Designing a minibinder against a bacterial tRNA (cytidine(34)-2'-O)-methyltransferase

Target sequence: MFNVILFQPEIPPNTGNVIRLCANTGAQLHLIRPLGFSLDDKQLRRAGLDYHEYADLRVHDDLAACRQTLPGARLFAFTTKGKQPYHEISYQAGDALLFGPETRGLPADILASLSPEQCLRLPMLPNNRSLNLSNTVAIAVFEAWRQCGFAGVDRSFR

Starting binder: VKISKEDRKILNGLIEKLRELKSEPSEDKEEKRYEISNIEEQLIEFIDWIFEEDDLEEYLENI

The site on the methyltransferase was built largely from loops. The target's Ile11, Pro12 and Pro13 offered a nonpolar patch, with Phe37, Ser38, Gln43 and Arg46 to one side. To the other lay the more polar stretches Glu102 to Arg104 and Asn127 to Asn132. The binder laid two helices across this surface, the first carrying Glu6 through Lys17 and the second Arg33 through Trp49. All structures and outcomes here came from prediction, and none was measured in a laboratory.

The first candidate combined E6W and K17E, and the modelled interaction got much weaker, with no reliable placement of the binder. In helix 1, Glu6 had hydrogen-bonded to the target's Ser38 and Gln43, and Lys17 had rested against its Thr103. Tryptophan cannot accept those bonds as a carboxylate does, but the charge reversal at 17 could equally have been responsible.

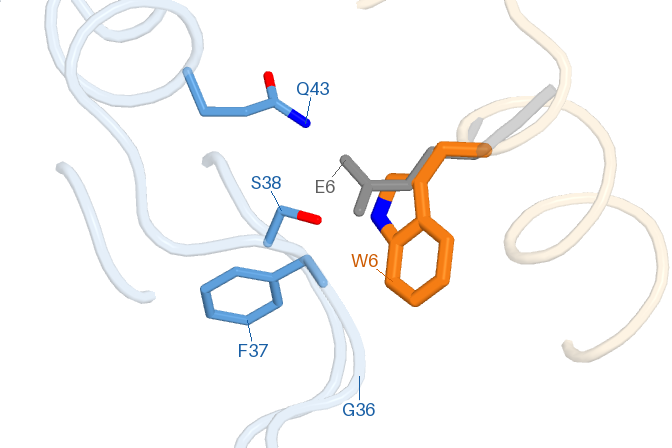
E6W laid onto the starting pose, with the old side chain gray, the new one orange and the target's Gly36, Phe37, Ser38 and Gln43 blue. These views use one predicted model apiece and draw its polar contacts as dashes; the text follows the consensus of the predictions, so the two can differ.

Next came D7E, E31Y, Q42N and I50L, for a large predicted loss. Originally, Asp7 had formed a salt bridge with the target's Arg46, and Gln42 had hydrogen-bonded to its Asn14, while Glu31 and Ile50 were peripheral. The candidate had no trustworthy pose, so the four edits could not be told apart.

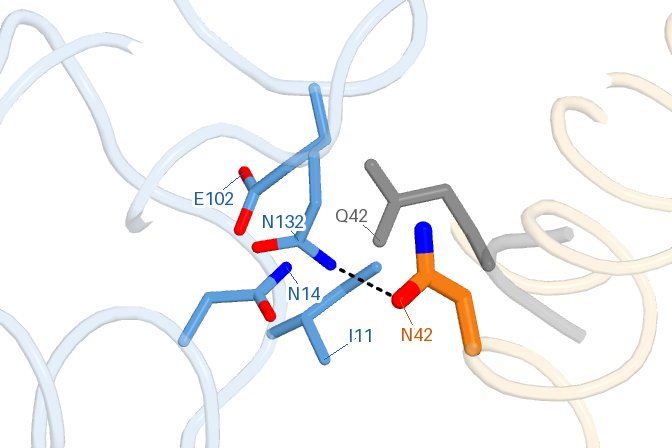
Q42N beside the target's Ile11, Asn14, Glu102 and Asn132.

With K17Y and D54A, the predicted effect was positive. Tyr17 lay against both Thr103 and Arg104 of the target, where lysine had reached only Thr103, and the binder's Glu20 gained a salt bridge to Arg104. Position 54 had no lasting contact either way. The broader packing was a plausible cause, though it was not isolated, and both edits were kept.

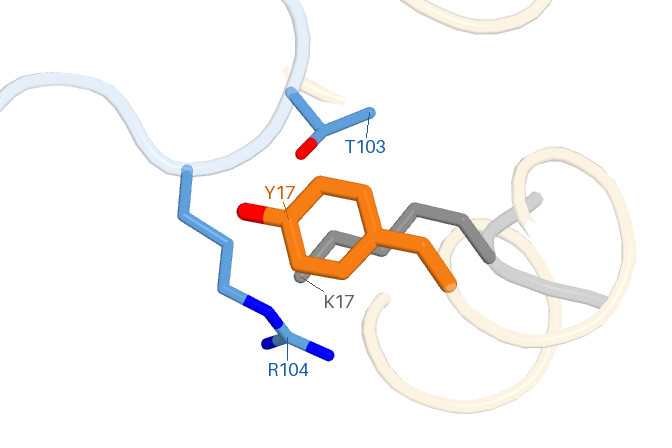
K17Y with the target's Thr103 and Arg104.

Adding Y17R and E53V ranked higher than the best design so far, and both were carried forward. Arg17 preserved the packing and added a hydrogen bond to the target's Thr103 backbone, despite sitting near the like charge of Arg104. In helix 2, Val53 still leaned on the target's Arg46 but gave up the glutamate's salt bridge. Evidently the pair could afford both electrostatic costs.

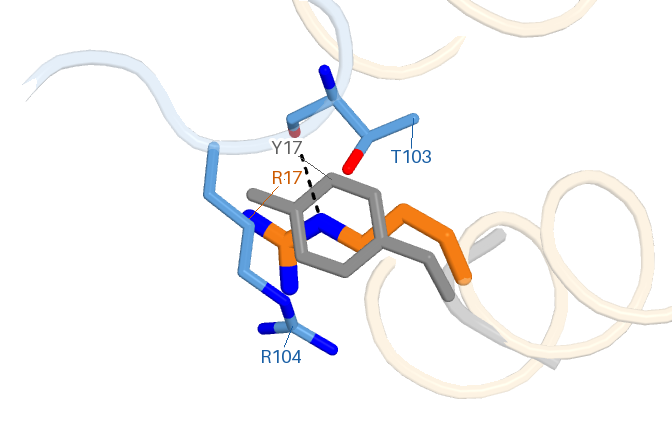
Y17R next to the target's Thr103 and Arg104.

I50Q alone was predicted to be strongly deleterious. Both side chains only grazed the target's Arg46, so direct contacts explained little. The binder's Phe46, one turn away, did lose its hold on the target's Pro12. Perhaps the hydrophobic isoleucine supported the binder's own packing in a way glutamine could not.

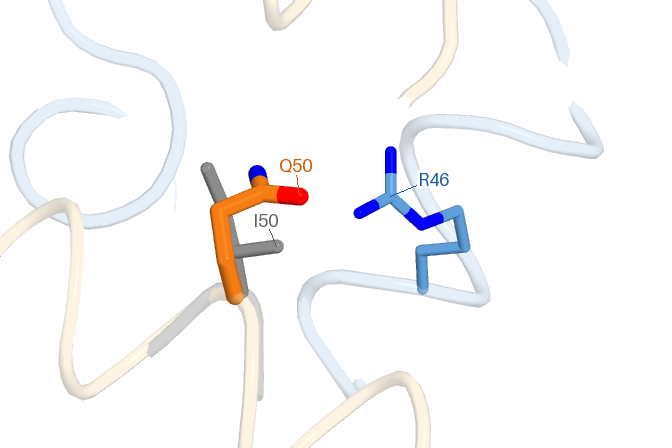
I50Q near the target's Arg46.

A candidate with E6L, E20Q, E31Q and Q42H ranked far lower. Leu6 could not hydrogen-bond to the target's Ser38, and the two glutamines forfeited salt bridges to its Arg104 and Lys81. His42 still packed against the target's Ile11 and Glu102 but dropped a hydrogen bond to the Glu102 backbone. So many polar links went at once that none could be singled out.

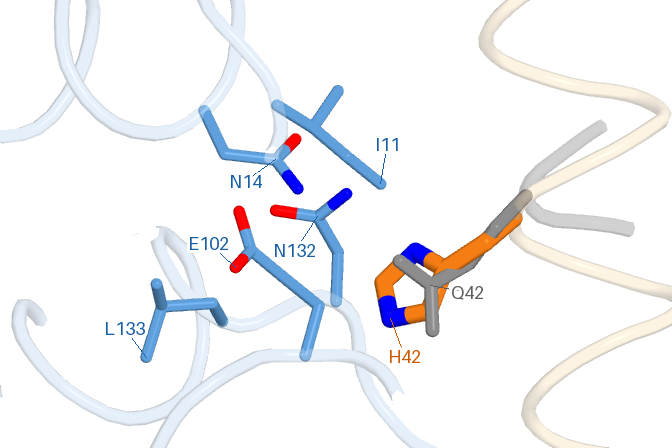
Q42H among the target's Ile11, Asn14, Glu102, Asn132 and Leu133.

R17H made the modelled interaction weaker. Histidine kept the packing on the target's Thr103 and Arg104, but the backbone hydrogen bond disappeared, as did the salt bridge from the binder's Glu20. Those links apparently outweighed any relief from separating two positive charges.

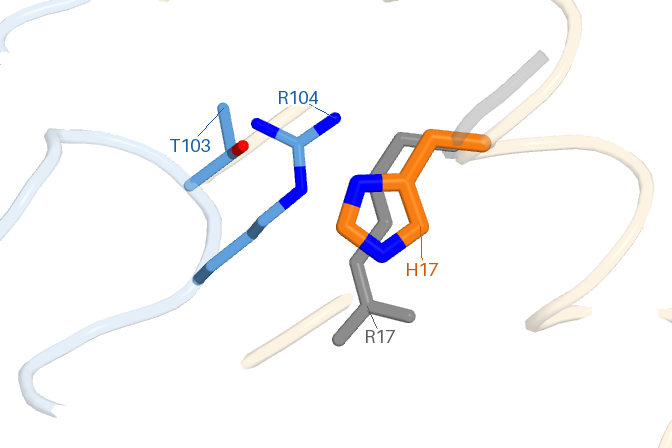
R17H against the target's Thr103 and Arg104.

Q42N, now tried by itself, gave a predicted gain and joined the best design so far. The shorter amide, in helix 2, stayed against the target's Ile11 and Glu102 and hydrogen-bonded to Asn14 instead of the Glu102 backbone, which the binder's Asn38 took over. The binder's Tyr34 also shifted from the target's Asn127 toward Thr80 and Ser130. A smaller side chain may have let the helix settle better. The edit's earlier appearance in a losing combination had been a poor guide to its own effect.

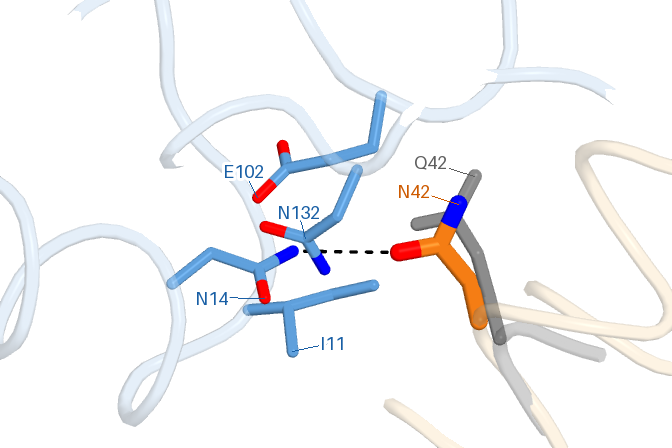
Q42N surrounded by the target's Ile11, Asn14, Glu102 and Asn132.

The predicted effect of E41Y was negative. Glu41, in helix 2, had packed against the target's Arg129 and formed a salt bridge with it, whereas tyrosine found no stable partner. The binder's Tyr34 and Asn38 also lost contacts with the target's Ser130, suggesting a looser grip on that loop.

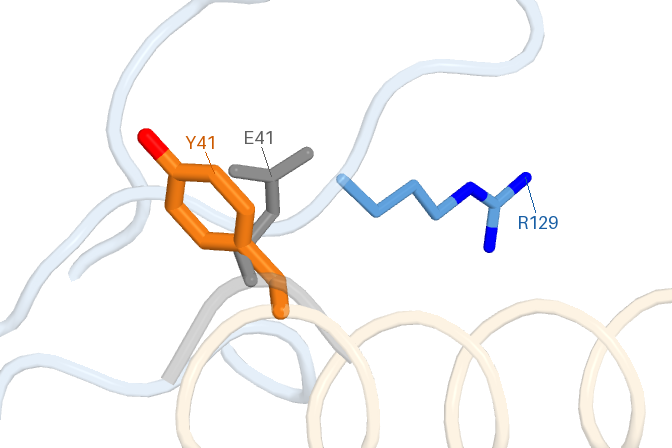
E41Y beside the target's Arg129.

E31M together with N42R ranked lower. Met31 abandoned a faint contact with the target's Lys81. Arg42 hydrogen-bonded to the target's Ser130 rather than Asn14, and the binder's Trp49 came off the target's Pro12. A long side chain at 42 may have displaced the helix, though the methionine could have contributed.

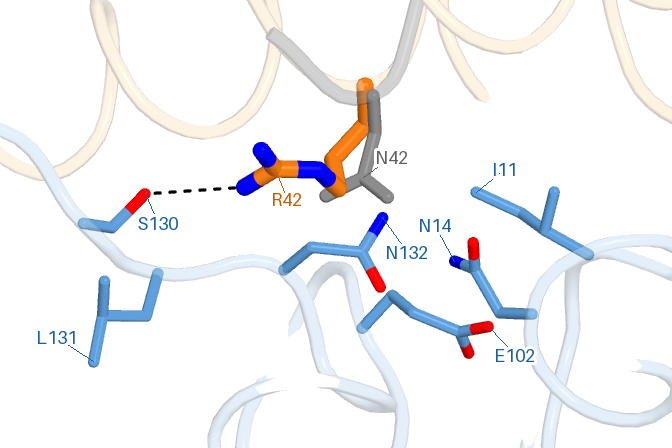
N42R with the target's Ile11, Asn14, Glu102 and Ser130 to Asn132.

E41R was predicted to be neutral and was not kept. The salt bridge to the target's Arg129 was gone, but arginine hydrogen-bonded to Ser130 and the Leu131 backbone and packed on Leu131. Unlike tyrosine, it seemed to repay what it cost.

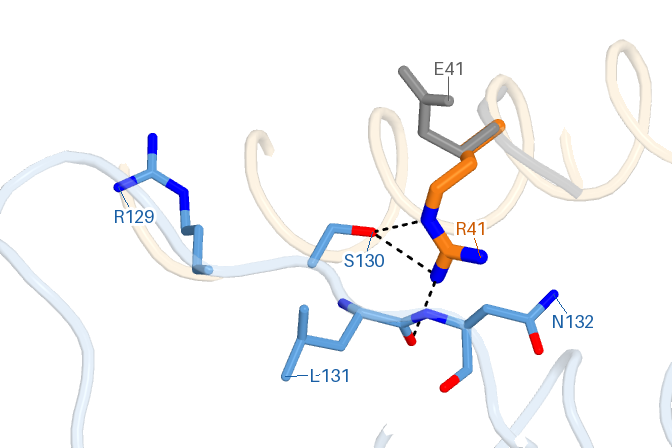
E41R along the target's Arg129 to Asn132.

The combination of S4P, S37D, E41R and W49F was predicted to be beneficial, and all four were carried forward. Ser37 had only brushed the target's Arg129 and Ser130, but Asp37 formed a salt bridge with the first and hydrogen-bonded to the second. One turn along, Arg41 lay across the target's Ser130 to Asn132, bonding to the backbone. Phe49 kept tryptophan's contacts with the target's Pro13, Arg46 and Ala47 but not Pro12, and position 4, in a loop, stayed clear of the interface. Plausibly Asp37 took over the charge pairing that Arg41 gave up, although no candidate tested that pair alone.

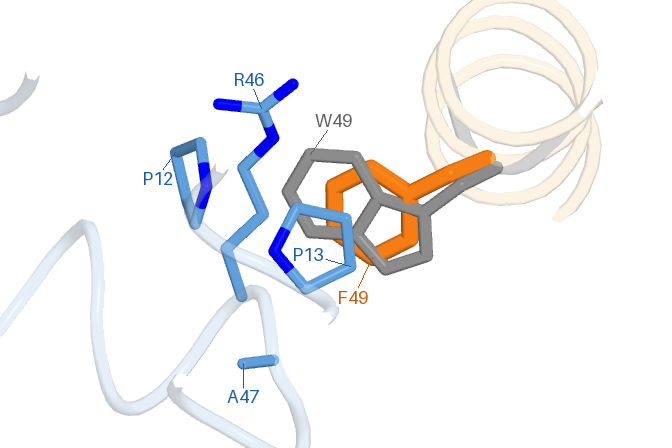
W49F facing the target's Pro12, Pro13, Arg46 and Ala47.

After E20S, E31Q, Y34M and F46M, the modelled interaction was far weaker. Salt bridges to the target's Arg104 and Lys81 vanished. Met34 made none of tyrosine's contacts with the target's Thr80 and Asn128 to Ser130, and Met46 touched only Pro12 where phenylalanine had covered Ile11 to Pro13. Flexible methionines seemed poor substitutes for broad rings, but the lost charges confounded the comparison.

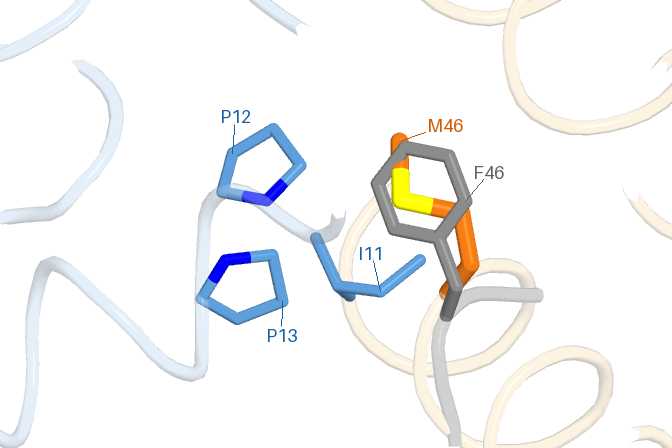
F46M over the target's Ile11, Pro12 and Pro13.

R17P, E31D, F49Y and V53L together brought a large predicted loss and no dependable pose. Proline could both distort helix 1 and remove arginine's bond to the target's Thr103, making it the natural suspect. The milder edits, facing the target's Lys81 and Arg46, could not be judged separately.

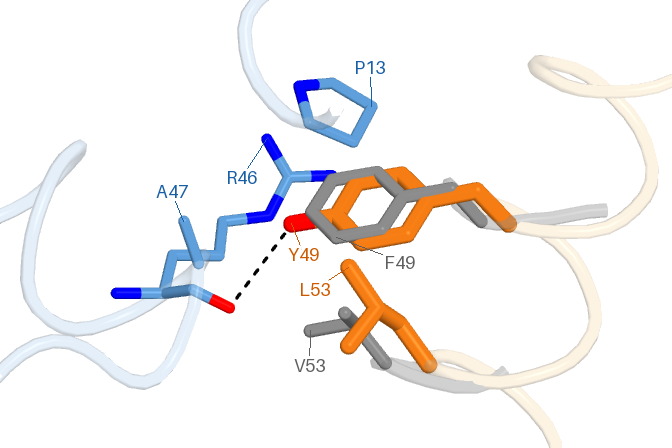
F49Y and V53L near the target's Pro13, Arg46 and Ala47.

For L14H with N42K, the predicted effect was strongly negative, and the binding mode was uncertain. Both original side chains had packed on the target's Ile11. Crowding that hydrophobic residue with an imidazole and a long, charged lysine was probably unfavorable.

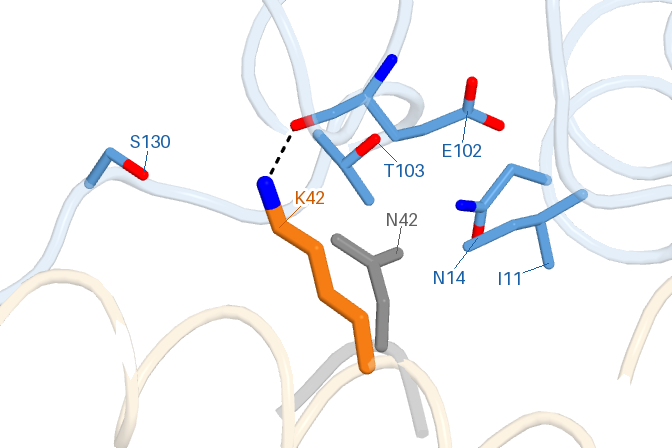
N42K amid the target's Ile11, Asn14, Glu102, Thr103 and Ser130.

R41P ranked much lower. Proline touched only the target's Arg129, surrendering all of arginine's contacts with Ser130 to Asn132, and the binder's Arg33 and Tyr34 also lost contacts with that loop. A new salt bridge from the binder's Glu40 to Arg129 did not compensate. Lacking a backbone NH, proline may also have disturbed helix 2.

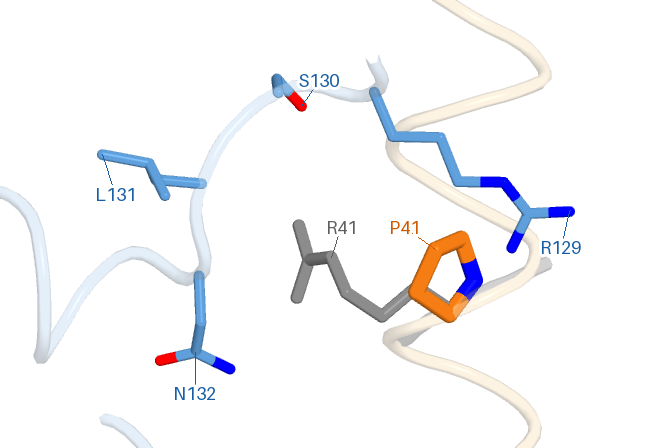
R41P by the target's Arg129 to Asn132.

E6Y paired with D7R was predicted to be severely deleterious. Tyr6 rested on the target's Gln43 and lost the hydrogen bonds to Ser38. Arg7 put a positive charge beside the target's Arg46 where there had been a salt bridge, and the binder's Phe49 and Val53 lost their packing on that arginine, consistent with repulsion moving it away.

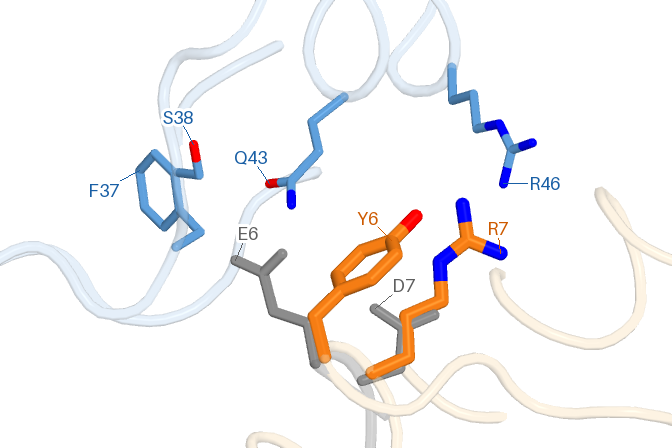
E6Y and D7R opposite the target's Phe37, Ser38, Gln43 and Arg46.

The best design overall was the twelfth candidate, which ranked far higher than the start and had a confidently predicted interface. It carried S4P, K17R, S37D, E41R, Q42N, W49F, E53V and D54A.

Final binder: VKIPKEDRKILNGLIERLRELKSEPSEDKEEKRYEIDNIERNLIEFIDFIFEVADLEEYLENI

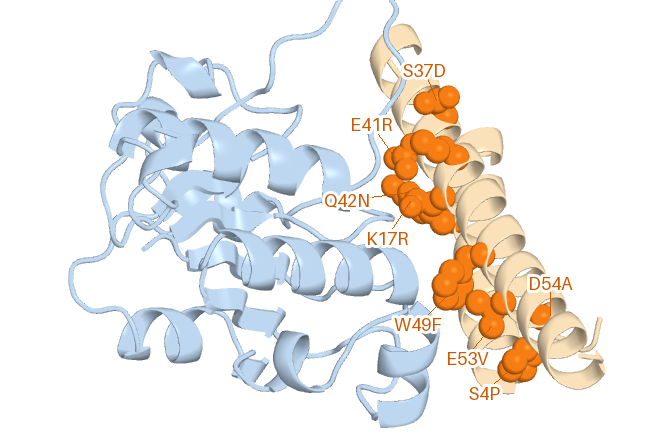
The final complex, with the target pale blue, the binder pale orange and side chains that differ from the start as orange spheres.

Against this target, the predictions favored a hydrophobic center: binder Ile10, Leu14, Phe46 and Phe49 over the target's Ile11 to Pro13, with Ile50 close by and a short amide at 42 reaching the target's Asn14. Around it they favored binder carboxylates, with Glu6 at the target's Ser38, Asp7 at Arg46, Glu20 at Arg104, Glu31 at Lys81 and Asp37 at Arg129, although these were only changed in combinations. Binder arginines at 17 and 41 suited the backbone of the target's loops, the latter in the company of Asp37, and Tyr34 gave broad packing beside them. The predictions argued against proline within either helix, glutamine at 50 and tyrosine at 41. Less certainly, they disfavored bulky or basic residues at 42, losing the acids at 6 and 7, and exchanging the rings at 34 and 46 for methionine.